Scientist: What surface does this 75-residue minibinder cover on beta-hydroxyacyl-ACP dehydratase from Planctomycetota?

The target is: MGQPMKFDLIDHVIEQTDDRIIAVKTVTLAEEYLQDHFPTYPVLPGVLMIETLVQAARRLLTKATGNPRLVLGEVKALRYGQFVKPGEALRVEVAYLGVDADGHHRCKGIGHVIRAGEATRSETAAVTGRFTLRPVLAGPKRTSG

The starting binder is: MTLEEIAEDLLERAYKYYEESGDDEFYDFAYDLKTMFKKFAEGNPKDEPEAAFIFKVFARSLAYLEEELAEERNQ

Colleague: Its second and third helices cover a hydrophobic stretch including target Phe7, Val47 and Leu72, with charged Glu51, Arg58 and Arg69 alongside. Every structure and outcome here is a computed prediction, with no laboratory measurement behind it.

Scientist: Binder Asp32 pairs with target Arg58 and hydrogen-bonds to the Leu72 backbone; binder Ile54 touches target Pro45 and Val47. How would Asp32Tyr + Ile54Asn change engagement?

Colleague: It greatly weakens predicted engagement, so the start remains the incumbent. No reliable pose emerges. Losing aspartate's polar bonds may matter, but the mutations aren't separated.

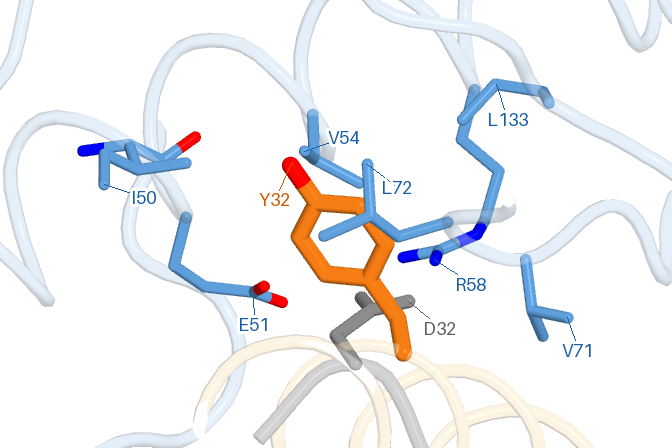
Asp32Tyr overlaid on the earlier pose, old side chain gray and new orange, with target Glu51, Arg58 and Leu72 in blue. In every panel, a dashed line is a polar contact in that particular model; the discussion ignores those that don't recur across predictions.

Scientist: Binder Tyr18 hydrogen-bonds to target Arg69, and binder Thr35 to the target's Leu72 backbone. Does Tyr18Asp + Thr35Lys outperform the incumbent?

Colleague: No, it is predicted to underperform. Its placement is uncertain, so disruption of those bonds is only a possible explanation.

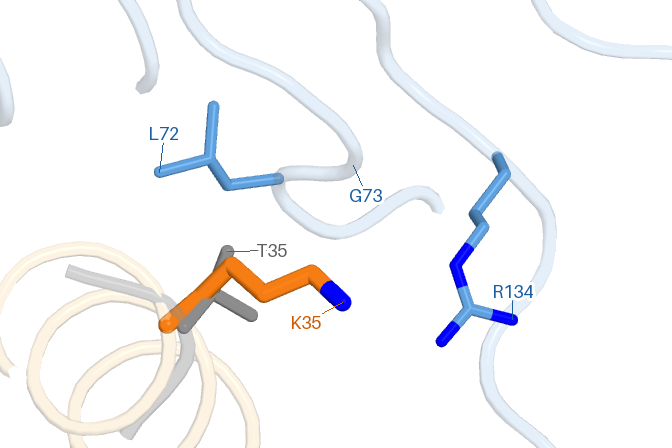
Thr35Lys with target Leu72, Gly73 and Arg134.

Scientist: Binder Leu11 grazes target Pro140, and binder Asp24 salt-bridges to target Arg69. True or false: Leu11Val + Asp24Leu beats the incumbent.

Colleague: False, the predictions tie. Valine has no lasting contact, while leucine still rests against Arg69, suggesting that this salt bridge is dispensable.

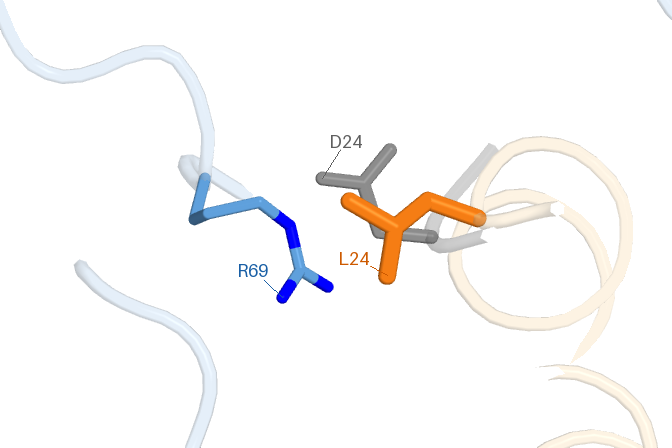
Asp24Leu with target Arg69.

Scientist: Binder Tyr64 lies against target Pro4. Is Tyr64Arg stronger or weaker?

Colleague: Neither, modelled binding is equivalent. Arginine forms a salt bridge with target Glu32, perhaps offsetting the lost packing.

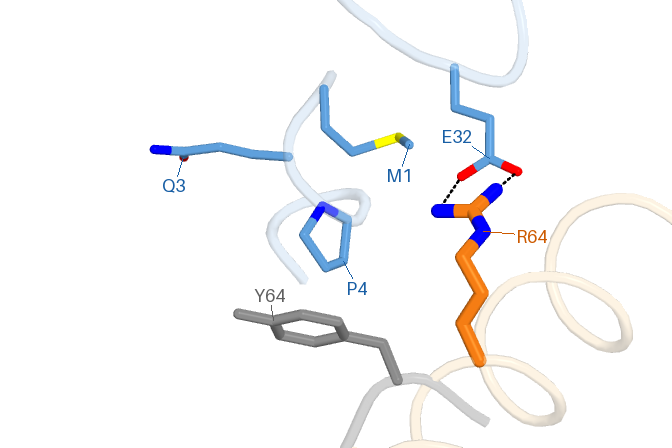
Tyr64Arg with target Pro4 and Glu32.

Scientist: Binder Asp28 pairs with target Arg69 and touches Val71; binder Ile54 meets target Pro45 and Val47. Is binding preserved, improved or reduced after Asp28Val + Ile54Gly?

Colleague: Preserved, in the prediction. Valine contacts target Arg58 and Val71, while glycine scarcely reaches Val47. Either isoleucine is expendable or valine compensates.

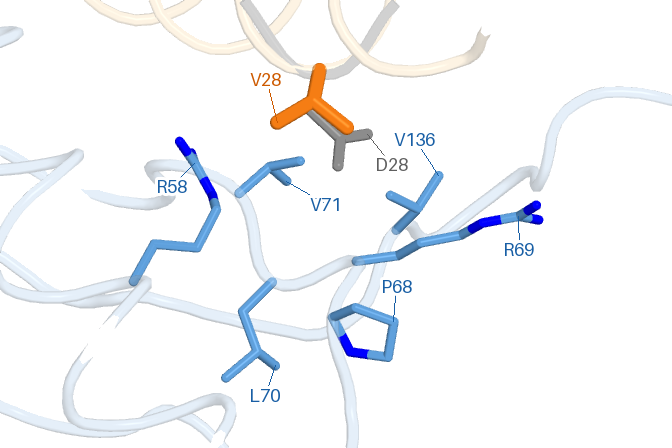
Asp28Val with target Arg58, Arg69 and Val71.

Scientist: Binder Asp24 pairs with target Arg69, and binder Tyr31 hydrogen-bonds to target Arg134. How would Asp24Gln + Tyr31Phe change engagement?

Colleague: Predicted engagement is about unchanged. Glutamine bonds to the target's Pro68 backbone. Phenylalanine keeps the ring's contacts with target Val71, Arg134 and Val136, so the hydroxyl seems optional.

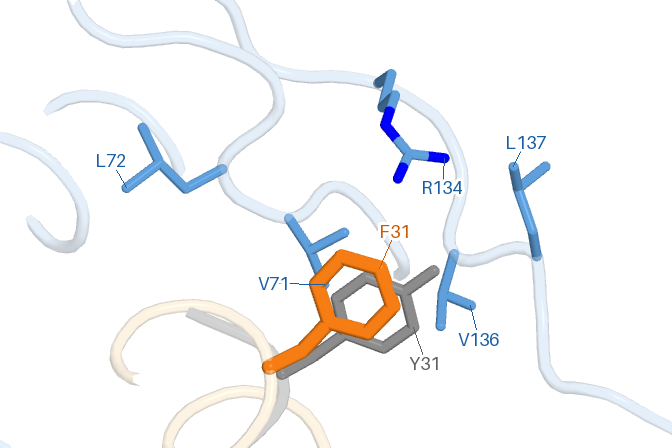
Tyr31Phe with target Val71, Arg134 and Val136.

Scientist: Tyr18Trp replaces the tyrosine bonded to target Arg69. Is it correct that it outperforms the incumbent?

Colleague: Correct, it is predicted to bind better and becomes the incumbent. Tryptophan only brushes Arg69, so the contacts don't explain the gain.

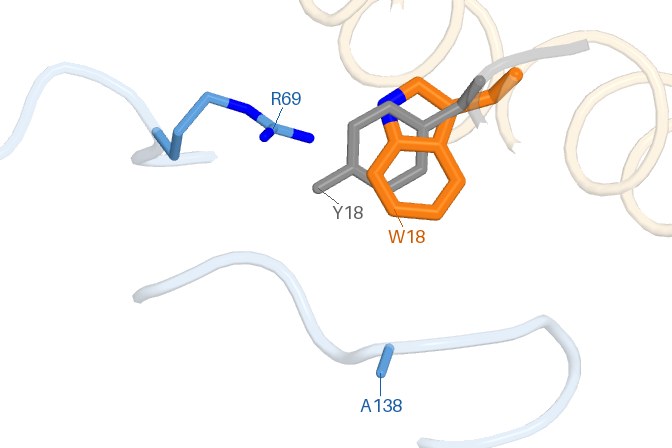
Tyr18Trp with target Arg69 and Ala138.

Scientist: Binder Phe26 and Phe29 both touch target Phe7, and the latter also meets Met5, Leu48 and Glu51. True or false: Phe26Arg + Phe29Tyr wins this round.

Colleague: False, it is predicted to do far worse, with no dependable pose. Added charge and a hydroxyl may suit this largely hydrophobic patch poorly.

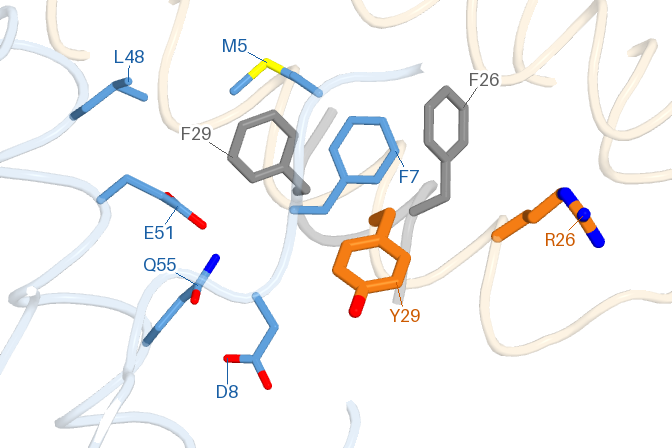
Phe26Arg + Phe29Tyr overlaid on the earlier pose, with target Met5, Phe7, Leu48 and Glu51.

Scientist: Binder Leu11 only skims target Pro140. Is Leu11Val alone stronger or weaker?

Colleague: Weaker, by prediction, although it ties when paired with Asp24Leu in the starting design. Valine makes no stable contact, and binder Asp28 shifts its packing from target Arg69 and Val71 to Arg58. The effect may be indirect and depend on surrounding residues.

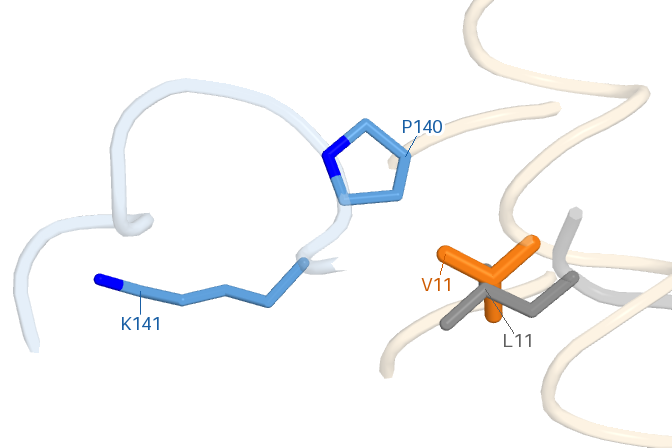
Leu11Val with target Pro140 and Lys141.

Scientist: Binder Phe26 touches target Phe7, and binder Asp28 meets target Arg69 and Val71. What happens to binding with Phe26Pro + Asp28Leu?

Colleague: Predicted binding improves greatly, and both mutations join the incumbent. Proline keeps the Phe7 contact, while leucine lies against target Arg58 and Arg69. Arginine's hydrocarbon stem may favor a nonpolar neighbor, though neither mutation can take sole credit.

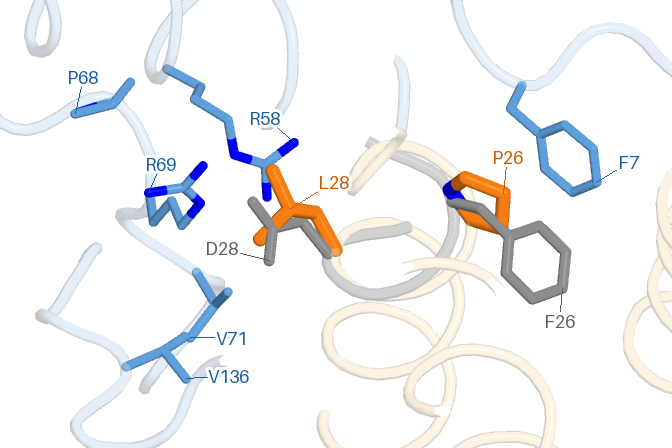
Phe26Pro + Asp28Leu with target Phe7, Arg58 and Arg69.

Scientist: Binder Glu50 hydrogen-bonds to the target backbone at Gly46 and Val47, as binder Ser61 does at Met5. How would Glu50Thr + Ser61Tyr change engagement?

Colleague: It weakens modelled engagement. Threonine hardly reaches target His37, and tyrosine spreads along target Pro4 through Phe7. That packing may not repay the lost backbone bonds.

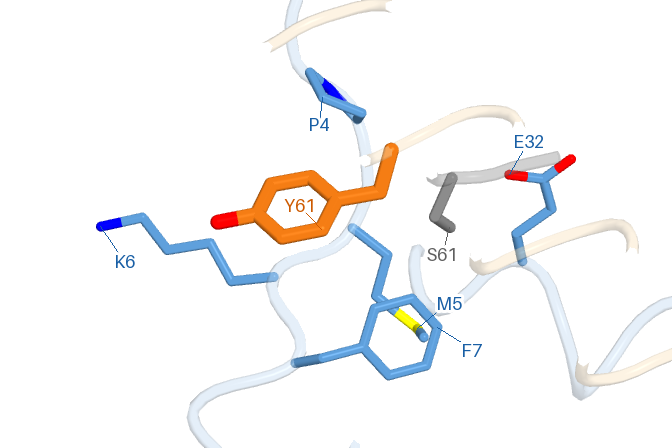
Ser61Tyr with target Pro4, Met5, Lys6 and Phe7.

Scientist: Binder Pro26 rests on target Phe7. Does Pro26Tyr outperform the incumbent?

Colleague: No, it is predicted to underperform. Tyrosine keeps Phe7 and bonds to the target's Met5 backbone, but binder Phe29, Glu50 and Leu65 lose contacts. Compact proline may let the helices settle better.

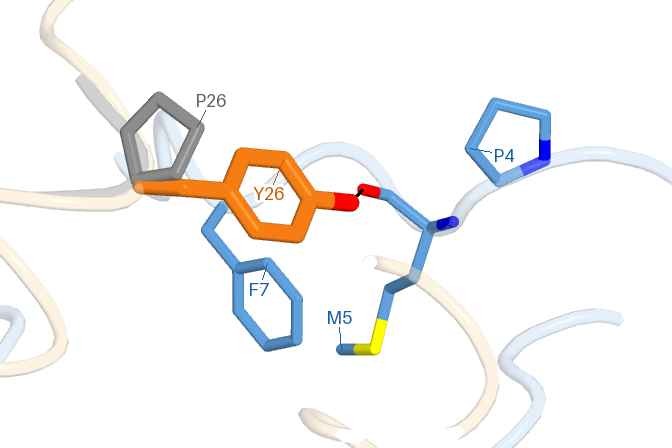
Pro26Tyr with target Pro4, Met5 and Phe7.

Scientist: Glu50Met replaces the glutamate bonded to target Gly46 and Val47. True or false: it beats the incumbent.

Colleague: False, they tie in the prediction. Methionine merely grazes target Pro45, so those bonds look dispensable. That casts suspicion on Ser61Tyr in the earlier pair, without proving it responsible.

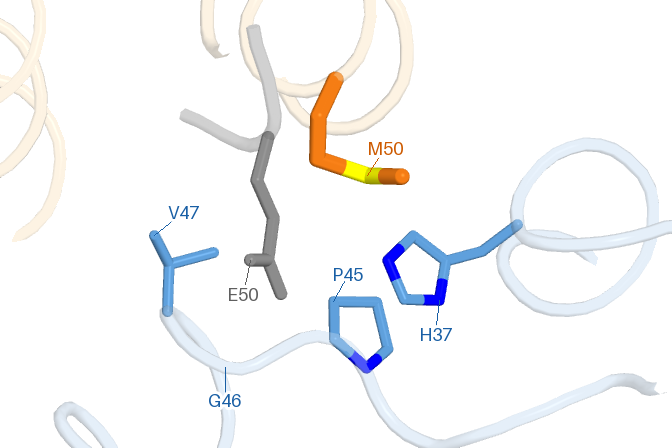
Glu50Met with target Pro45, Gly46 and Val47.

Scientist: Binder Tyr64 still touches target Pro4. Is Tyr64Ile stronger or weaker?

Colleague: Far weaker, as modelled. Isoleucine holds no consistent contact, and the binder shifts position. Since arginine is tolerated here, reach may matter more than an aromatic ring.

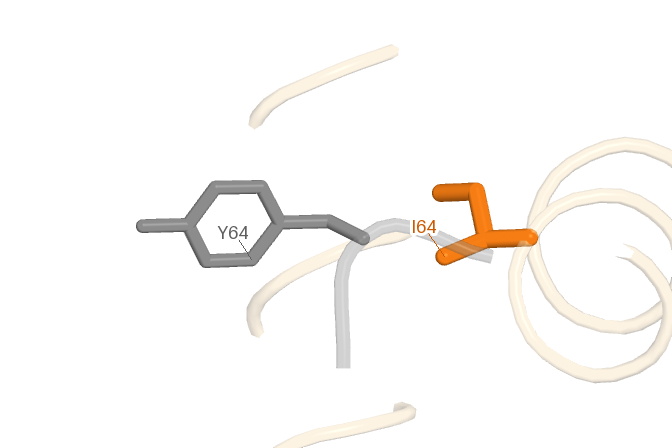
Tyr64Ile with the old binder overlaid on the new pose and no target residue near enough to draw.

Scientist: Binder Phe29 sits among target Met5, Phe7, Leu9, Leu48 and Glu51. Does Phe29Arg preserve, improve or reduce binding?

Colleague: It sharply reduces predicted binding. Arginine bonds to the target's Phe7 backbone and touches Gln55, but approaches positively charged target Arg58. Repulsion and lost hydrophobic packing probably both contribute.

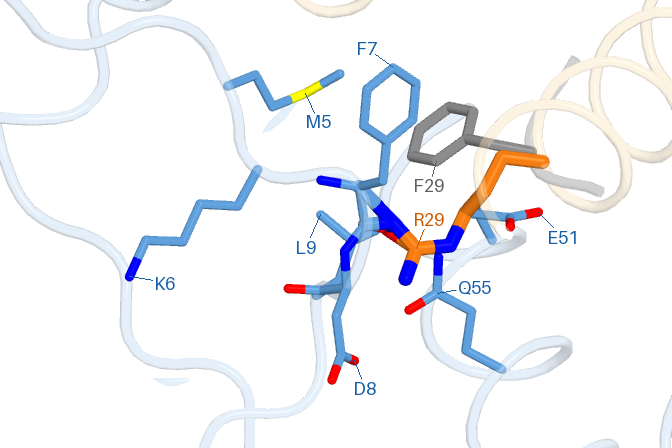
Phe29Arg with target Met5, Phe7, Leu9 and Gln55.

Scientist: Binder Trp18 now touches target Arg69, Gly139 and Pro140, while binder Glu68 has no regular target partner. How would Trp18Tyr + Glu68Arg change engagement?

Colleague: Computed engagement stays about level, and tryptophan is kept. Tyrosine just brushes target Arg69, and the new arginine finds no lasting partner. Tryptophan's advantage may depend on context or be offset by the second mutation.

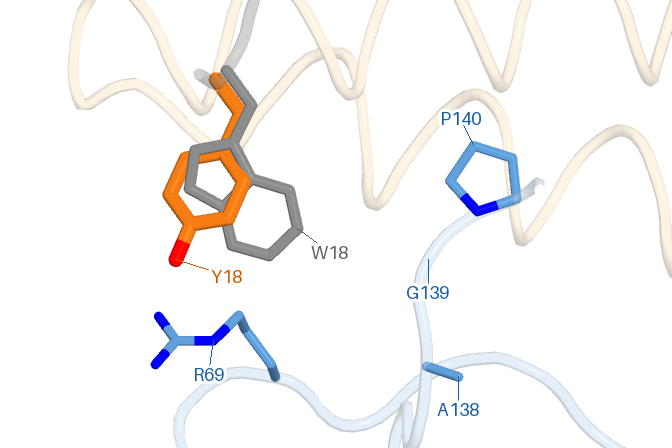
Trp18Tyr with target Arg69, Gly139 and Pro140.

Scientist: Binder Lys39 contacts target Val75, and binder Ala51 skims target Val47. Does Lys39Ala + Ala51Phe outperform the incumbent?

Colleague: Yes, predicted binding is better, and both are carried forward. Binder Ala39 gives up the contact, but binder Phe51 lies against target Val47 and binder Phe40 gains target Val75. Fuller hydrophobic coverage plausibly explains the pair's benefit.

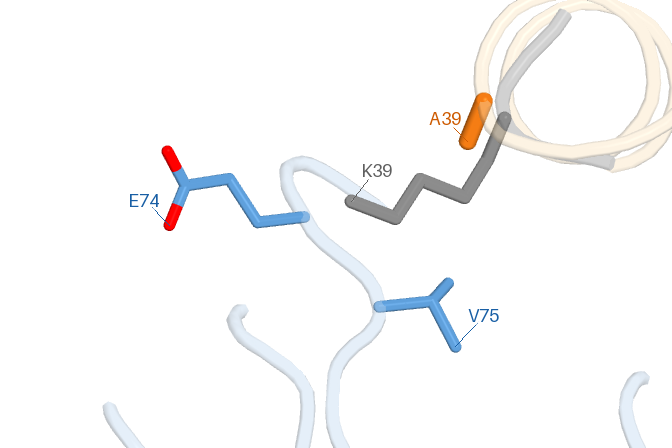
Lys39Ala with target Glu74 and Val75.

Scientist: Binder Leu62 has only a glancing contact with target Phe7. True or false: Leu62Ala wins this round.

Colleague: False, it is predicted to bind far worse. Alanine has no stable target contact, binder Phe29 loses target Met5 and Leu9, and binder Tyr31 loses packing against target Arg134. Leucine may brace the helices that present those residues.

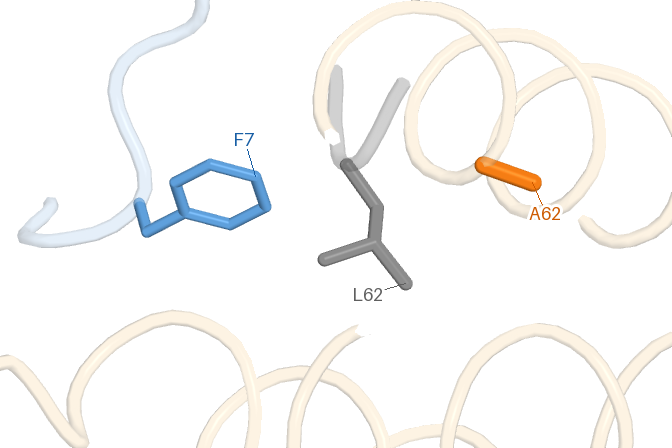
Leu62Ala with target Phe7.

Scientist: Binder Phe40 touches target Ile50, Val75 and Leu78; binder Ile54 touches target Pro45, Val47 and Leu48. Is binding preserved, improved or reduced after Phe40Leu + Ile54Lys?

Colleague: Reduced, in the prediction. Leucine keeps only Leu78, and lysine only Pro45. Given the earlier tie with glycine at binder position 54, the added charge or the lost ring may matter more than losing isoleucine.

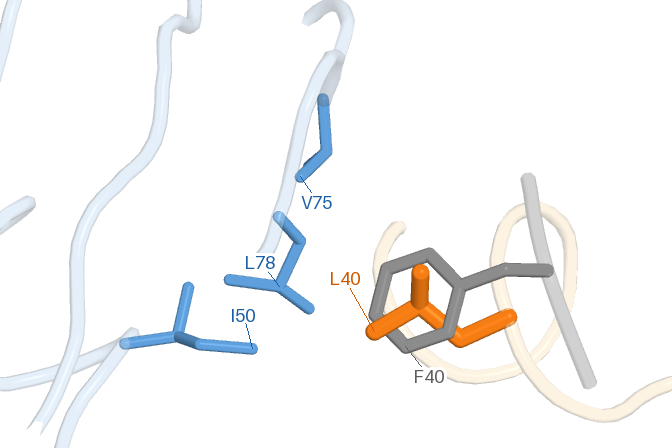
Phe40Leu with target Ile50, Val75 and Leu78.

Scientist: Which design is best overall?

Colleague: The one carrying Tyr18Trp + Phe26Pro + Asp28Leu + Lys39Ala + Ala51Phe. It is predicted to bind far better than the start, with a confidently modelled interface.

Its sequence is: MTLEEIAEDLLERAYKYWEESGDDEPYLFAYDLKTMFKAFAEGNPKDEPEFAFIFKVFARSLAYLEEELAEERNQ

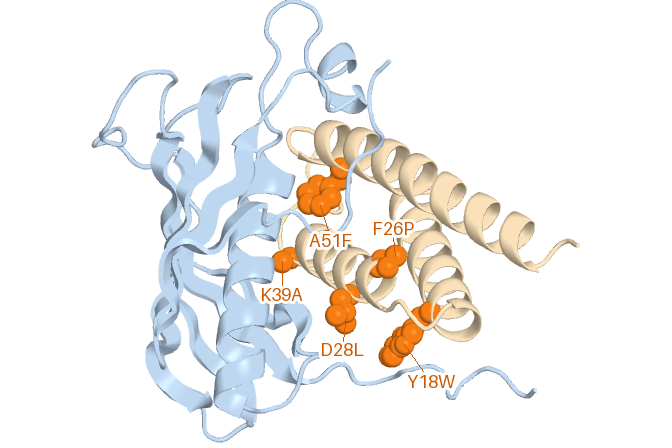
The final complex, target pale blue and binder pale orange, with side chains that differ from the start as orange spheres.

Scientist: What does this target want from a binder?

Colleague: The predictions favor a broad hydrophobic face: binder Phe29 in the patch around target Phe7, binder Met36, Phe51 and Ile54 around target Val47, and binder Phe40 against target Val75. They favor compact proline at binder position 26 together with leucine at 28, beside the target's arginines. Binder position 64 seems to need reach, and position 62 supporting bulk. Tryptophan at 18 helps in at least one setting.

The best design also keeps binder Asp32, Thr35 and Ser61 bonded to the target backbone, though none is varied alone. The polar bonds of binder Asp24, Tyr31 and Glu50 look replaceable. The predictions argue against positive charge in the hydrophobic patches, tyrosine at binder position 26, and assuming that lightly contacting residues such as binder Leu11 and Leu62 can safely be shortened.